Editing an antibody against a HutD family protein

The antibody Fv followed here covered a patch of a HutD family protein from Gluconacetobacter, made up of the N-terminal strand and several nearby loops and strand ends. Every effect on binding described below, like every structure, was computed rather than measured.

Target sequence: MRILRSADYRRMKWKNGGGETVEIAVFPAHATLDNFAWRISMATVASDGSFSIFDDCDRTLSILSGKGMTLAGAGGAGVHLTTAGAPYAFPADAATTATLTDGRVTDLNVMSRRTIMSHSMTRMTVDGEASVQTTGGTIALFCHDGRLAATRGGTVVSLAAQDCLIVDDMAGQSLNLSGKASFFTIRFNEIPQ

Starting design: VH: EVQLVQSGAEVKKPGSSVKVSCKASGGDLRNSEISWVRQAPGQGLEWMGVIFTLYGMTNYAQKFQGRVTITADESTSTAYMELSSLRSEDTAVYYCARHPLFPRYRRDHYWGQGTLVTVSS VL: NFMLTQPHSVSESPGKTVTISCTRSSGDIGSEYVQWYQQRPGSAPTTVIYEDDERLSGVPDRFSGSIDSSSNSASLTISGLKTEDEADYYCQSFDNRVRQWVFGGGTKLTVL

Predicted starting complex, target first:
């Protein structure tokens, strides 16, 4: 398991002053924006604008805070995203713009290179105990609010808001969760060649 | 069983270049990270750089930036490391190592036998 | 930029247990996987542990890896020590801030 703490993330302010990107995790470990297989990031968006184009990538976006945004060009004009909405999947190589509803928005962004990896993202809650089943790929747990504990093989890891846990699992195992939190489960699977 | 077989020992003069080969036997280099690591006499392991064979993308240790070039030829299952502007302190054994790219292959770790490069006047 | 610090040498008798530490100077040890390599005299390194605590195929189960967040360190533990375990041992991890792989300085294990 890889335990990623919010205080350690790389933070990159945009040149235009319109936002900030926070890199949470990337695969392979030394990958850049041009050669990643998958990437998890947060963005704080302070003004309307266009998403950068990522060739051969699929993207899933979730709103973490703020009043939301409306997307245009991502396979359906007028898609409105809020903190209550399900994660929204769209092509990262399609021209897409965002219009903020009212003020700053922070989002969680997951990308994977379409010919190499697939991904899915699910918004989850726990109040007590739960489990997440594995299917042999990589699972990321991103704690949104509250505190999430994860247990594998007797080892307990506690995640505060914006912390992330990366688990490379064998098929047929489960990850035991506890606490009182809202979080995201992100699953990565390789595309067979 | 996969093996990484490196080219033979070389003696070089200061200021010259060396190119070491690393051939996969019993498999290929596809979907792999191929790292180059050196070890000076009596010293520890030092990472030099890596190539992703999927994209041909490279990342070099800061110390070697501008002097090292790592390439791979998937048709011959051979990776190469070239070090230029050789100095006496570049005398070392040079290893290649294969690391898997994807989680389900994370157990496929292999090291080459090493190539001694001696830099002397 | 962080460093991985290992003891220069450790020694122990056959049949006993030895632990080799690998301490990360800055940032959390648990944020990136730790690998362990064995290098017998005159030989190339071999991988013994990957992803913190996973043994490579063919590595005896008396070798184990662990992470200790409180001391910000990784450990390689060898129980039931045998004379064939006499080797140099290196830890390795990734420095995500500069995108560089980092080796520890190495530990010489002597079996007395």
């Amino acid at each position: 398991m890889r335990i990623l703490r919010s205080a350690d993330y790389r933070r990159m302010k945009w040149k235009n002053g319109g936002g900030e990107t926070v890199e949470i995790a990337v695969f392979p470990a030394h990958a850049t924006l041009d050669n990643f297989a998958w990437r998890i990031s947060m963005a704080t968006v302070a003004s309307d604008g266009s998403f950068s184009i990522f060739d051969d990538c699929d993207r899933t976006l979730s709103i973490l805070s703020g009043k939301g945004m409306t997307l245009a060009g991502a396979g359906g004009a007028g898609v409105h995203l809020t903190t209550a909405g399900a994660p929204y999947a769209f092509p990262a190589d399609a021209a897409t713009t965002a219009t903020l509803t009212d003020g700053r928005v922070t989002d969680l962004n997951v990308m994977s290179r379409r010919t190499i990896m697939s991904h899915s993202m699910t918004r989850m809650t726990v109040d007590g105990e739960a489990s997440v089943q594995t299917t042999g790929g990589t699972i990321a747990l991103f704690c949104h609010d509250g505190r999430l504990a994860a247990t594998r093989g007797g080892t307990v890891v506690s995640l505060a808001a914006q912390d992330c846990l990366i688990v490379d699992d064998m098929a047929g195992q489960s990850l035991n969760l506890s606490g009182k939190a809202s979080f995201f489960t992100i699953r990565f699977n390789e595309i067979p060649q | 069983e996969v093996q990484l077989v490196q080219s033979g020992a070389e003696v070089k003069k200061p200021g010259s270049s060396v190119k070491v080969s690393c051939k996969a036997s019993g498999g290929d280099l596809r979907n792999s990270e191929i790292s180059w690591v050196r070890q000076a006499p009596g010293q520890g392991l030092e990472w030099m750089g890596v190539i992703f064979t999927l994209y041909g993308m490279t990342n070099y240790a800061q110390k070697f930036q501008g002097r090292v070039t790592i390439t791979a030829d998937e048709s011959t299952s051979t990776a190469y490391m070239e070090l230029s502007s050789l100095r006496s302190e570049d005398t070392a054994v040079y290893y290649c190592a294969r690391h898997p790219l994807f989680p389900r292959y994370r157990r496929d770790h292999y090291w080459g036998q090493g190539t001694l490069v001696t830099v002397s006047s | 930029n962080f460093m991985l610090t290992q003891p220069h040498s450790v020694s122990e008798s056959p049949g006993k247990t030895v632990t080799i530490s690998c301490t990360r100077s800055s940032g959390d040890i648990g944020s990136e996987y730790v690998q362990w390599y064995q290098q017998r005299p005159g030989s190339a390194p071999t991988t013994v542990i990957y992803e913190d605590d996973e043994r490579l195929s063919g590595v005896p189960d008396r070798f184990s890896g662990s992470i200790d967040s409180s001391s910000n360190s990784a450990s390689l533990t060898i129980s039931g020590l045998k004379t064939e375990d006499e080797a140099d041992y290196y830890c390795q991890s990734f420095d995500n801030r500069v995108r560089q792989w980092v080796f520890g300085g190495g530990t010489k294990l002597t079996v007395l």

Residues are numbered sequentially along each chain, not by an antibody scheme. The heavy chain lay over target Pro28, Asn35, Ile116 and Glu190, the light chain met the target's N-terminus and Asp168, and both reached target His30. Each step was made on the current lead, initially the starting design, and compared with it.

Step 1 combined heavy-chain Tyr55Asp and Arg106Lys. Tyr55 had rested against target Asn35, Arg113 and Ile116, hydrogen-bonding to Arg113, while Arg106 had no consistent partner. This variant was predicted to bind far worse and was dropped. Its placement was too uncertain to show new contacts, but a short aspartate probably could not cover the surface the ring had.

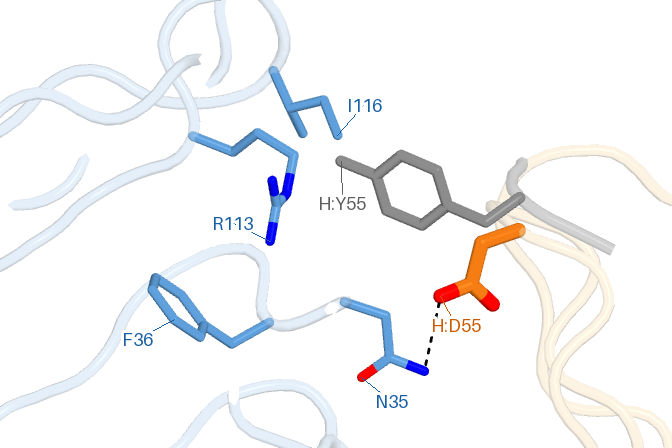
Heavy-chain Tyr55Asp, with the old side chain gray, the new one orange, and target Asn35, Arg113 and Ile116 blue. Dashes in these pictures mark polar contacts in a single prediction; the text goes by what most predictions agree on, which may be fewer bonds.

Step 2 paired heavy-chain Leu54Gly with light-chain Ser31Asn. The leucine had touched target Ile116, and the serine had made a backbone hydrogen bond with target Arg2. The modelled interface bound much more weakly, so the current lead stayed. No reliable pose emerged. Glycine removes a hydrophobic side chain and loosens a loop, although either edit could have been responsible.

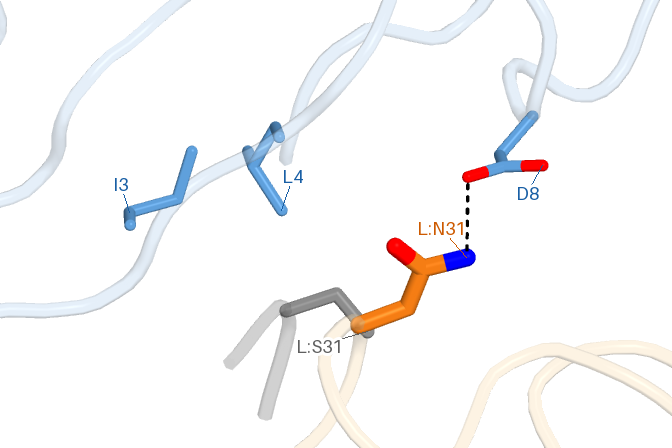
Light-chain Ser31Asn beside target Ile3, Leu4 and Asp8.

Step 3 joined light-chain Ser31Asn, again by target Arg2, to light-chain Phe94Arg, replacing a ring that had lain against target Ala29 and His30. With these edits, predicted affinity fell sharply, and neither was kept. New contacts could not be assigned, but arginine may have been a poor substitute for a nonpolar ring.

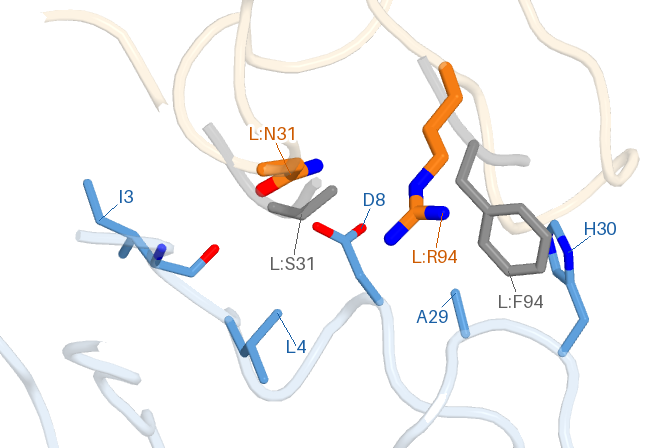
Light-chain Ser31Asn and Phe94Arg with target Ile3, Asp8, Ala29 and His30.

Step 4 made heavy-chain Glu33Asp and Phe102Asn. Glu33 had only grazed target Pro28, whereas Phe102 had nestled among target Phe27, Ile116, Met117 and Glu190. Binding was expected to be far weaker than the current lead's, and the pair was discarded. The variant had no dependable pose; a small amide plausibly suited that largely hydrophobic patch poorly.

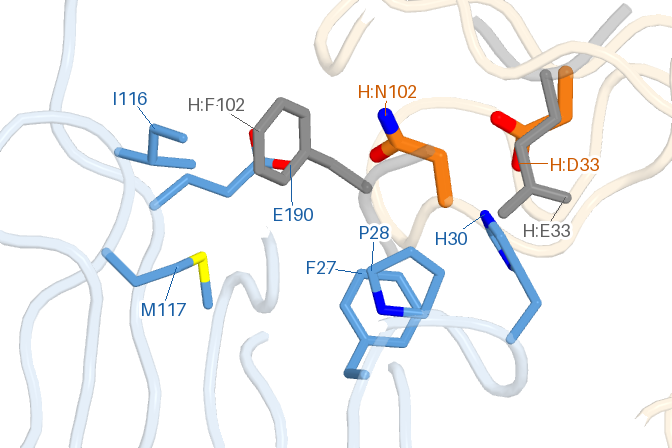
Heavy-chain Phe102Asn and Glu33Asp with target Phe27, Pro28, Ile116 and Met117.

Step 5 introduced heavy-chain Glu33Asn, at the fringe of target Pro28, and light-chain Ser31Leu, at the backbone bond with target Arg2. The outcome was a large predicted loss of binding, leaving the current lead in place. The old contacts did not explain it, and new ones were unresolved.

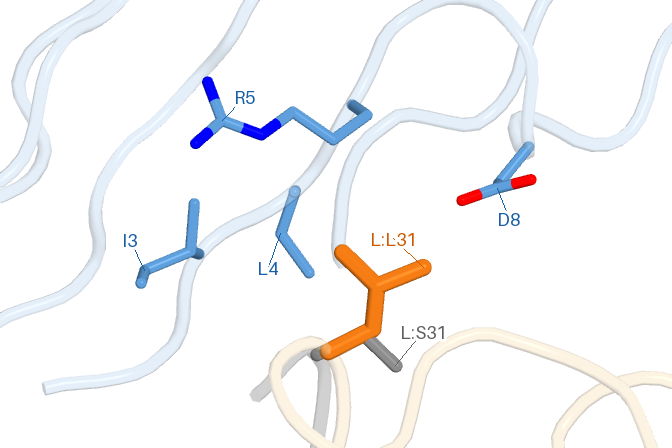
Light-chain Ser31Leu, overlaid on the earlier design's pose, near target Ile3, Leu4, Arg5 and Asp8.

Step 6 tried heavy-chain Phe102Glu and Pro103Leu. Phe102 had occupied the patch around target Ile116, while Pro103 had brushed target Thr138 and Asp168. The variant was computed to bind far worse and was set aside. Its geometry was uncertain, but replacing a hydrophobic ring with a negative charge near target Glu190 was a likely cost.

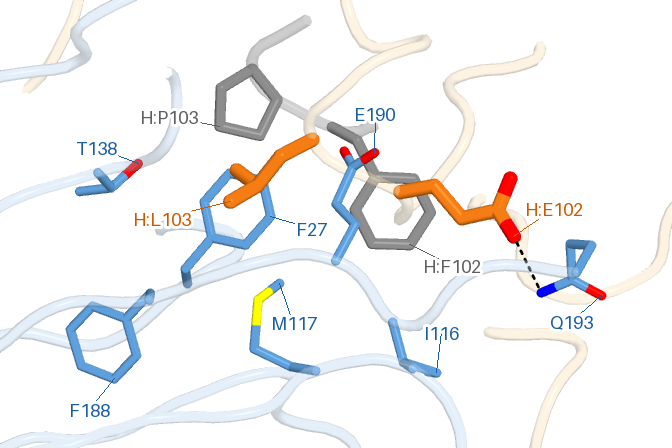
Heavy-chain Phe102Glu and Pro103Leu among target Phe27, Ile116, Thr138 and Glu190.

Step 7 brought heavy-chain His99Gln and Phe102Arg. His99 had made no lasting contact, unlike Phe102 with its hold on target Phe27, Ile116 and Met117. The predicted interface was much weaker, and both edits were rejected. No clear pose formed. Amide, acid and base had now fared alike at position 102, suggesting a need for hydrophobic bulk, though none was tested alone.

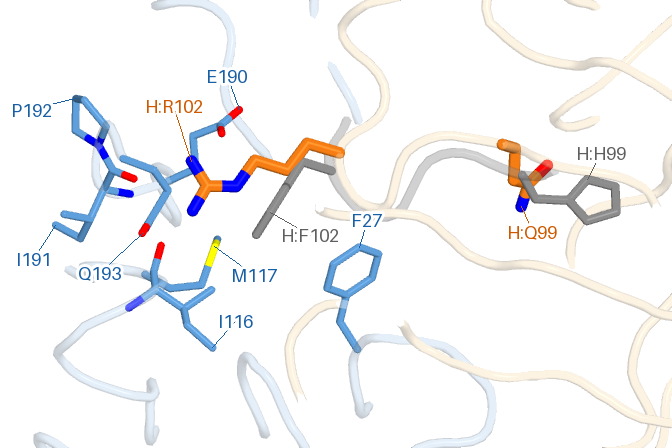
Heavy-chain Phe102Arg and His99Gln, overlaid on the earlier design's pose, with target Phe27, Ile116 and Glu190.

Step 8 coupled heavy-chain Arg106Gln with light-chain Tyr33Phe. The arginine had lacked a stable partner; the tyrosine had leaned on target Met1 and Arg2 and hydrogen-bonded to target Asp168. Computed affinity dropped steeply, so the current lead stood. The variant could not be placed reliably, but losing the hydroxyl that reached Asp168 may have mattered.

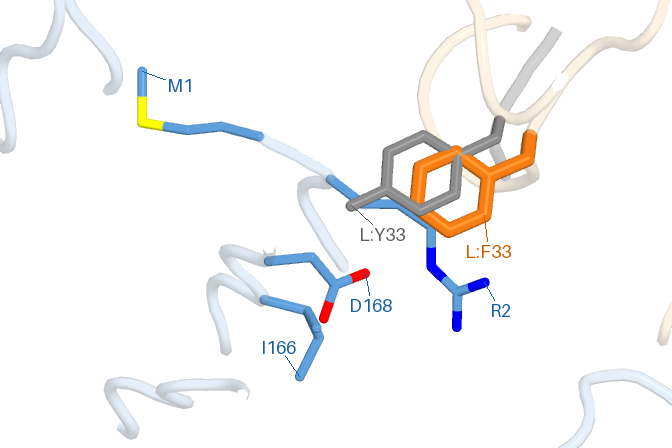
Light-chain Tyr33Phe with target Met1, Arg2 and Asp168.

Step 9 combined heavy-chain Phe52His and light-chain Arg99Met. Phe52 had contacted target Pro28 and His30. Arg99, though close to target Arg10, had formed a salt bridge with target Glu23 and a hydrogen bond to the backbone of target Ala31. Expected binding was far below the current lead's, and the edits were abandoned. With no trustworthy pose, the lost salt bridge and added polarity at position 52 both remained possible causes.

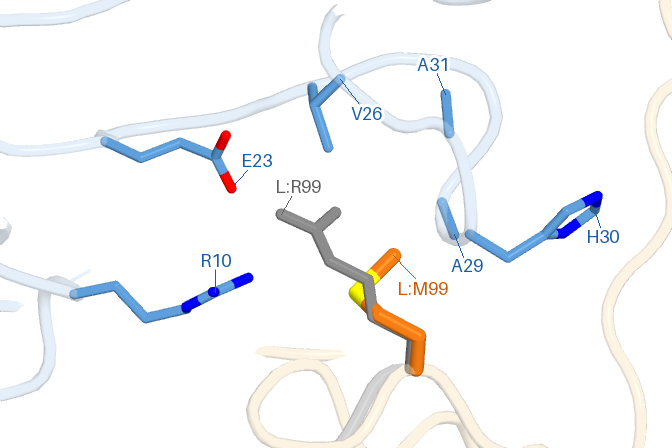
Light-chain Arg99Met, overlaid on the earlier design's pose, near target Arg10, Glu23 and Ala31.

Step 10 made light-chain Glu32Pro and Phe94Trp. Glu32 had paired its charge with target Arg2, and Phe94 had covered target Ala29 and His30. The result was a severe loss of predicted binding, and neither edit survived. New contacts were unclear. Proline removes the charge and constrains the backbone, while tryptophan may have been too large.

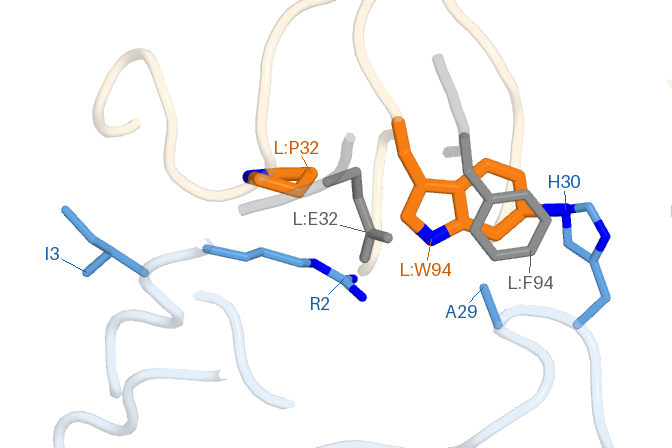
Light-chain Glu32Pro and Phe94Trp with target Arg2, Ala29 and His30.

Step 11 tried light-chain Tyr33Asn and Arg97Ser. Tyr33 had engaged target Met1, Arg2 and Asp168, and Arg97 had made a salt bridge with target Asp8. This variant was predicted to bind much worse and went no further. It found no convincing pose, perhaps because the shorter side chains could not reach those partners.

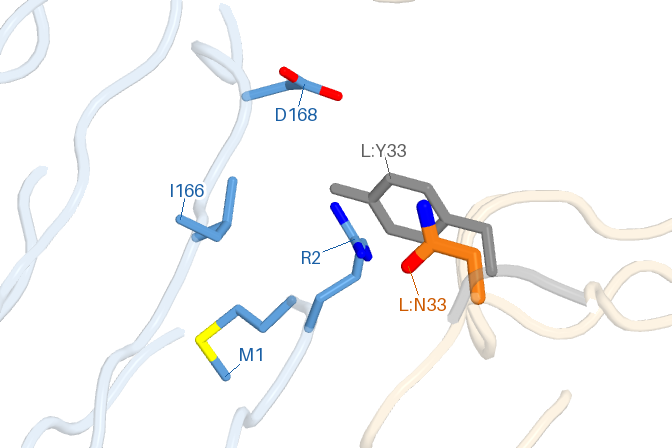
Light-chain Tyr33Asn beside target Met1, Arg2 and Asp168.

Step 12 paired heavy-chain Arg104Tyr, at a salt bridge with target Glu190, with light-chain Tyr33Asn, at the contact with the target's N-terminus. The modelled interface bound far more poorly, and the current lead was retained. Its arrangement was undetermined. Tyrosine cannot supply arginine's charge, but the light-chain edit shared with the previous step could also account for the loss.

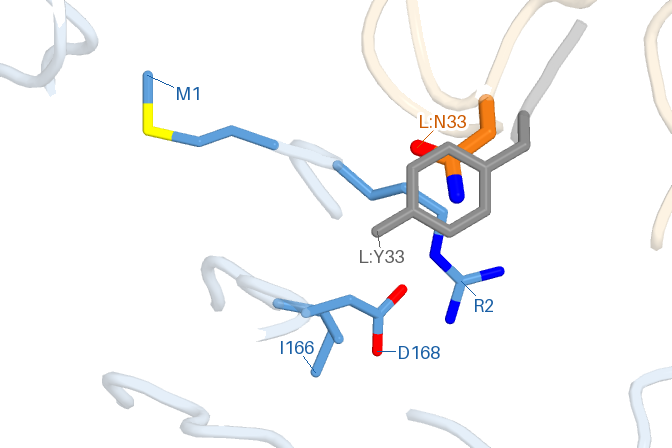
Light-chain Tyr33Asn with target Met1, Arg2, Ile166 and Asp168.

Step 13 introduced heavy-chain Asn59Asp and Leu101His, whose original side chains had touched target His30 and Pro28, respectively. Predicted affinity fell a long way, and the pair was dropped. No contacts could be trusted, though added charge and polarity may have disturbed the close fit around this target loop.

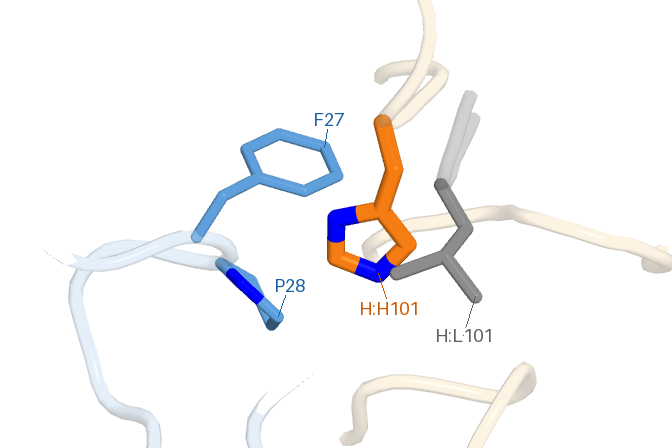
Heavy-chain Leu101His next to target Phe27 and Pro28.

Step 14 combined light-chain Ser31Leu and Asp53Gln. Ser31 had its backbone bond with target Arg2, while Asp53 had no regular contact. Binding was expected to be much weaker than the current lead's, so nothing carried forward. The pose was again uncertain. Every variant enlarging position 31 had fared badly, hinting at limited room, although each carried a second edit.

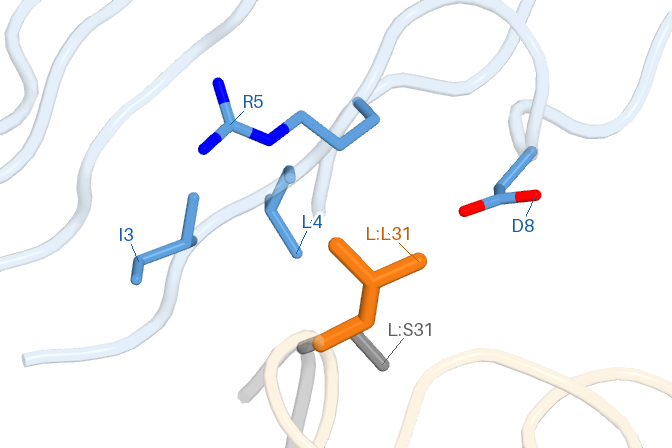
Light-chain Ser31Leu, overlaid on the earlier design's pose, with target Ile3, Leu4, Arg5 and Asp8.

Step 15 joined heavy-chain Tyr55Gln to light-chain Arg99Tyr. The old tyrosine had met target Asn35, Arg113 and Ile116, and the arginine had held target Glu23 and Ala31. The outcome was a large computed loss of binding, and the current lead remained. Without a credible pose, the missing ring at 55 and missing charge at 99 were both plausible explanations.

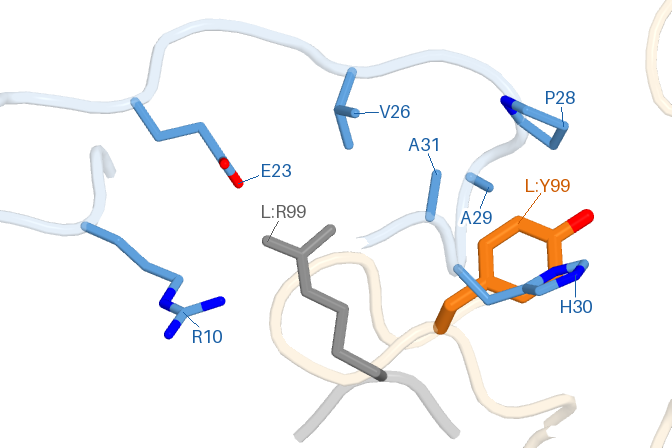
Light-chain Arg99Tyr, overlaid on the earlier design's pose, near target Glu23, His30 and Ala31.

Step 16 made heavy-chain Phe52Ile and Met57Leu. Phe52 had sat against target Pro28 and His30, and Met57 against target Asn35. This variant was predicted to bind far better and became the current lead. Ile52 kept both partners, while Leu57 touched His30 as well as Asn35. Heavy-chain Tyr55 traded its packing against target Arg113 for target Pro28, light-chain Arg97 gained a backbone hydrogen bond with target Arg10, and heavy-chain Arg104 lost its packing against target Glu190. Branched hydrophobic side chains may have fitted the target loop more closely, but neither edit could be credited alone.

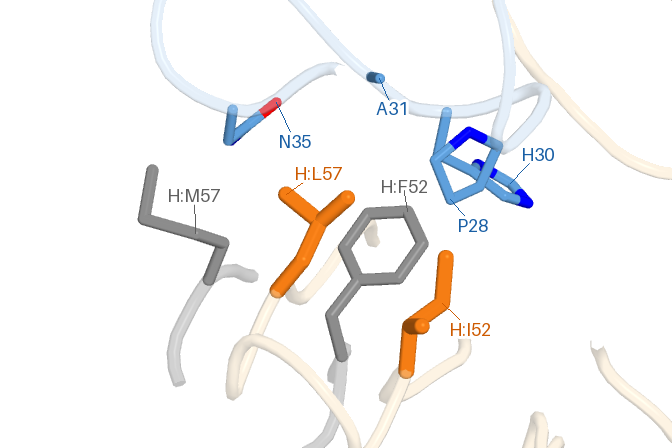
Heavy-chain Phe52Ile and Met57Leu with target Pro28, His30, Ala31 and Asn35.

Step 17 added heavy-chain Pro103Leu and light-chain Trp101Asp. In the current lead, the proline had skimmed target Gly136 and Asp169, and the tryptophan had hydrogen-bonded to target His30. The modelled interface bound better, and both edits were kept. Leu103 lay against target Gly137, Asp168, Asp169 and Glu190, making a backbone hydrogen bond with Glu190, and Asp101 preserved the bond to His30. Heavy-chain Tyr55 and Leu57 gained contact with target Asn35 and Ala31, respectively, while heavy-chain Ile52 let go of target His30 and heavy-chain Phe102 of target Phe27. Leucine's wider reach may have helped, as may the aspartate. Pro103Leu had also appeared in step 6, which pointed to Phe102Glu as the trouble there, though the background differed.

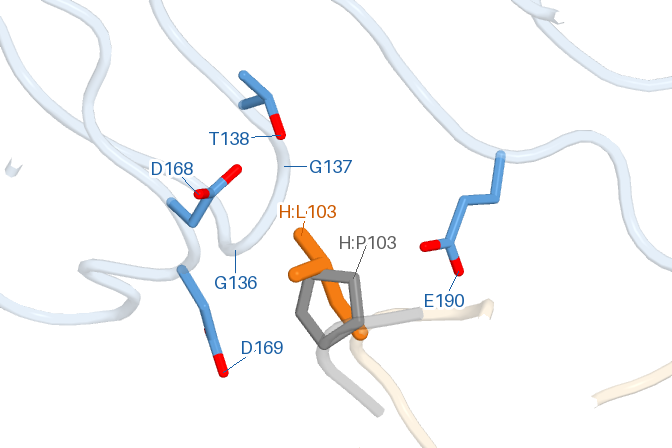
Heavy-chain Pro103Leu with target Gly137, Asp168, Asp169 and Glu190.

The best design overall carried heavy-chain Phe52Ile, Met57Leu and Pro103Leu with light-chain Trp101Asp. Its interface was modelled with confidence, and it was predicted to bind far better than the start.

Final design: VH: EVQLVQSGAEVKKPGSSVKVSCKASGGDLRNSEISWVRQAPGQGLEWMGVIITLYGLTNYAQKFQGRVTITADESTSTAYMELSSLRSEDTAVYYCARHPLFLRYRRDHYWGQGTLVTVSS VL: NFMLTQPHSVSESPGKTVTISCTRSSGDIGSEYVQWYQQRPGSAPTTVIYEDDERLSGVPDRFSGSIDSSSNSASLTISGLKTEDEADYYCQSFDNRVRQDVFGGGTKLTVL

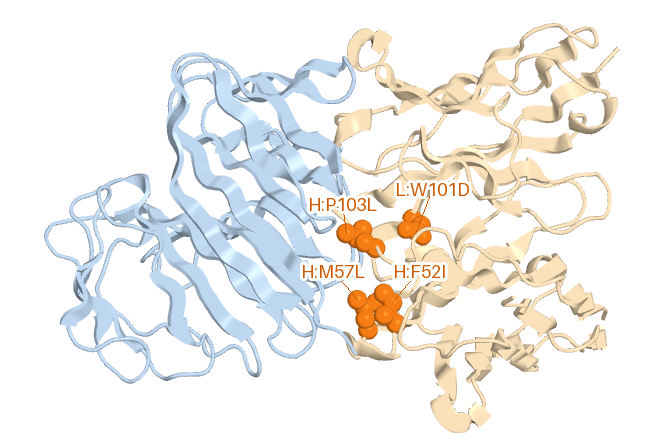
The whole final complex, with the target pale blue, the binder pale orange and the side chains that differ from the start as orange spheres.

Taken together, the predictions favored a close, mostly hydrophobic fit around the target loop from Pro28 to Asn35, supplied by heavy-chain Ile52, Tyr55, Leu57 and Leu101 and light-chain Phe94. Heavy-chain Asn59 and light-chain Asp101 added hydrogen bonds to target His30. They also favored heavy-chain Phe102 against target Ile116, with a leucine at 103 reaching toward target Gly137.

Around that core, the favored design paired heavy-chain Arg104 and Arg106 with target Glu190 and Asp169, and light-chain Glu32 and Arg99 with target Arg2 and Glu23. Small light-chain residues at 30 and 31 made backbone bonds with the target's first strand, and light-chain Tyr33 offered its hydroxyl to target Asp168. Because edits always came in pairs, these individual preferences remained inferences. Within that limit, the predictions favored avoiding polar replacements in the hydrophobic core, extra bulk at light-chain position 31, and the removal of established salt bridges.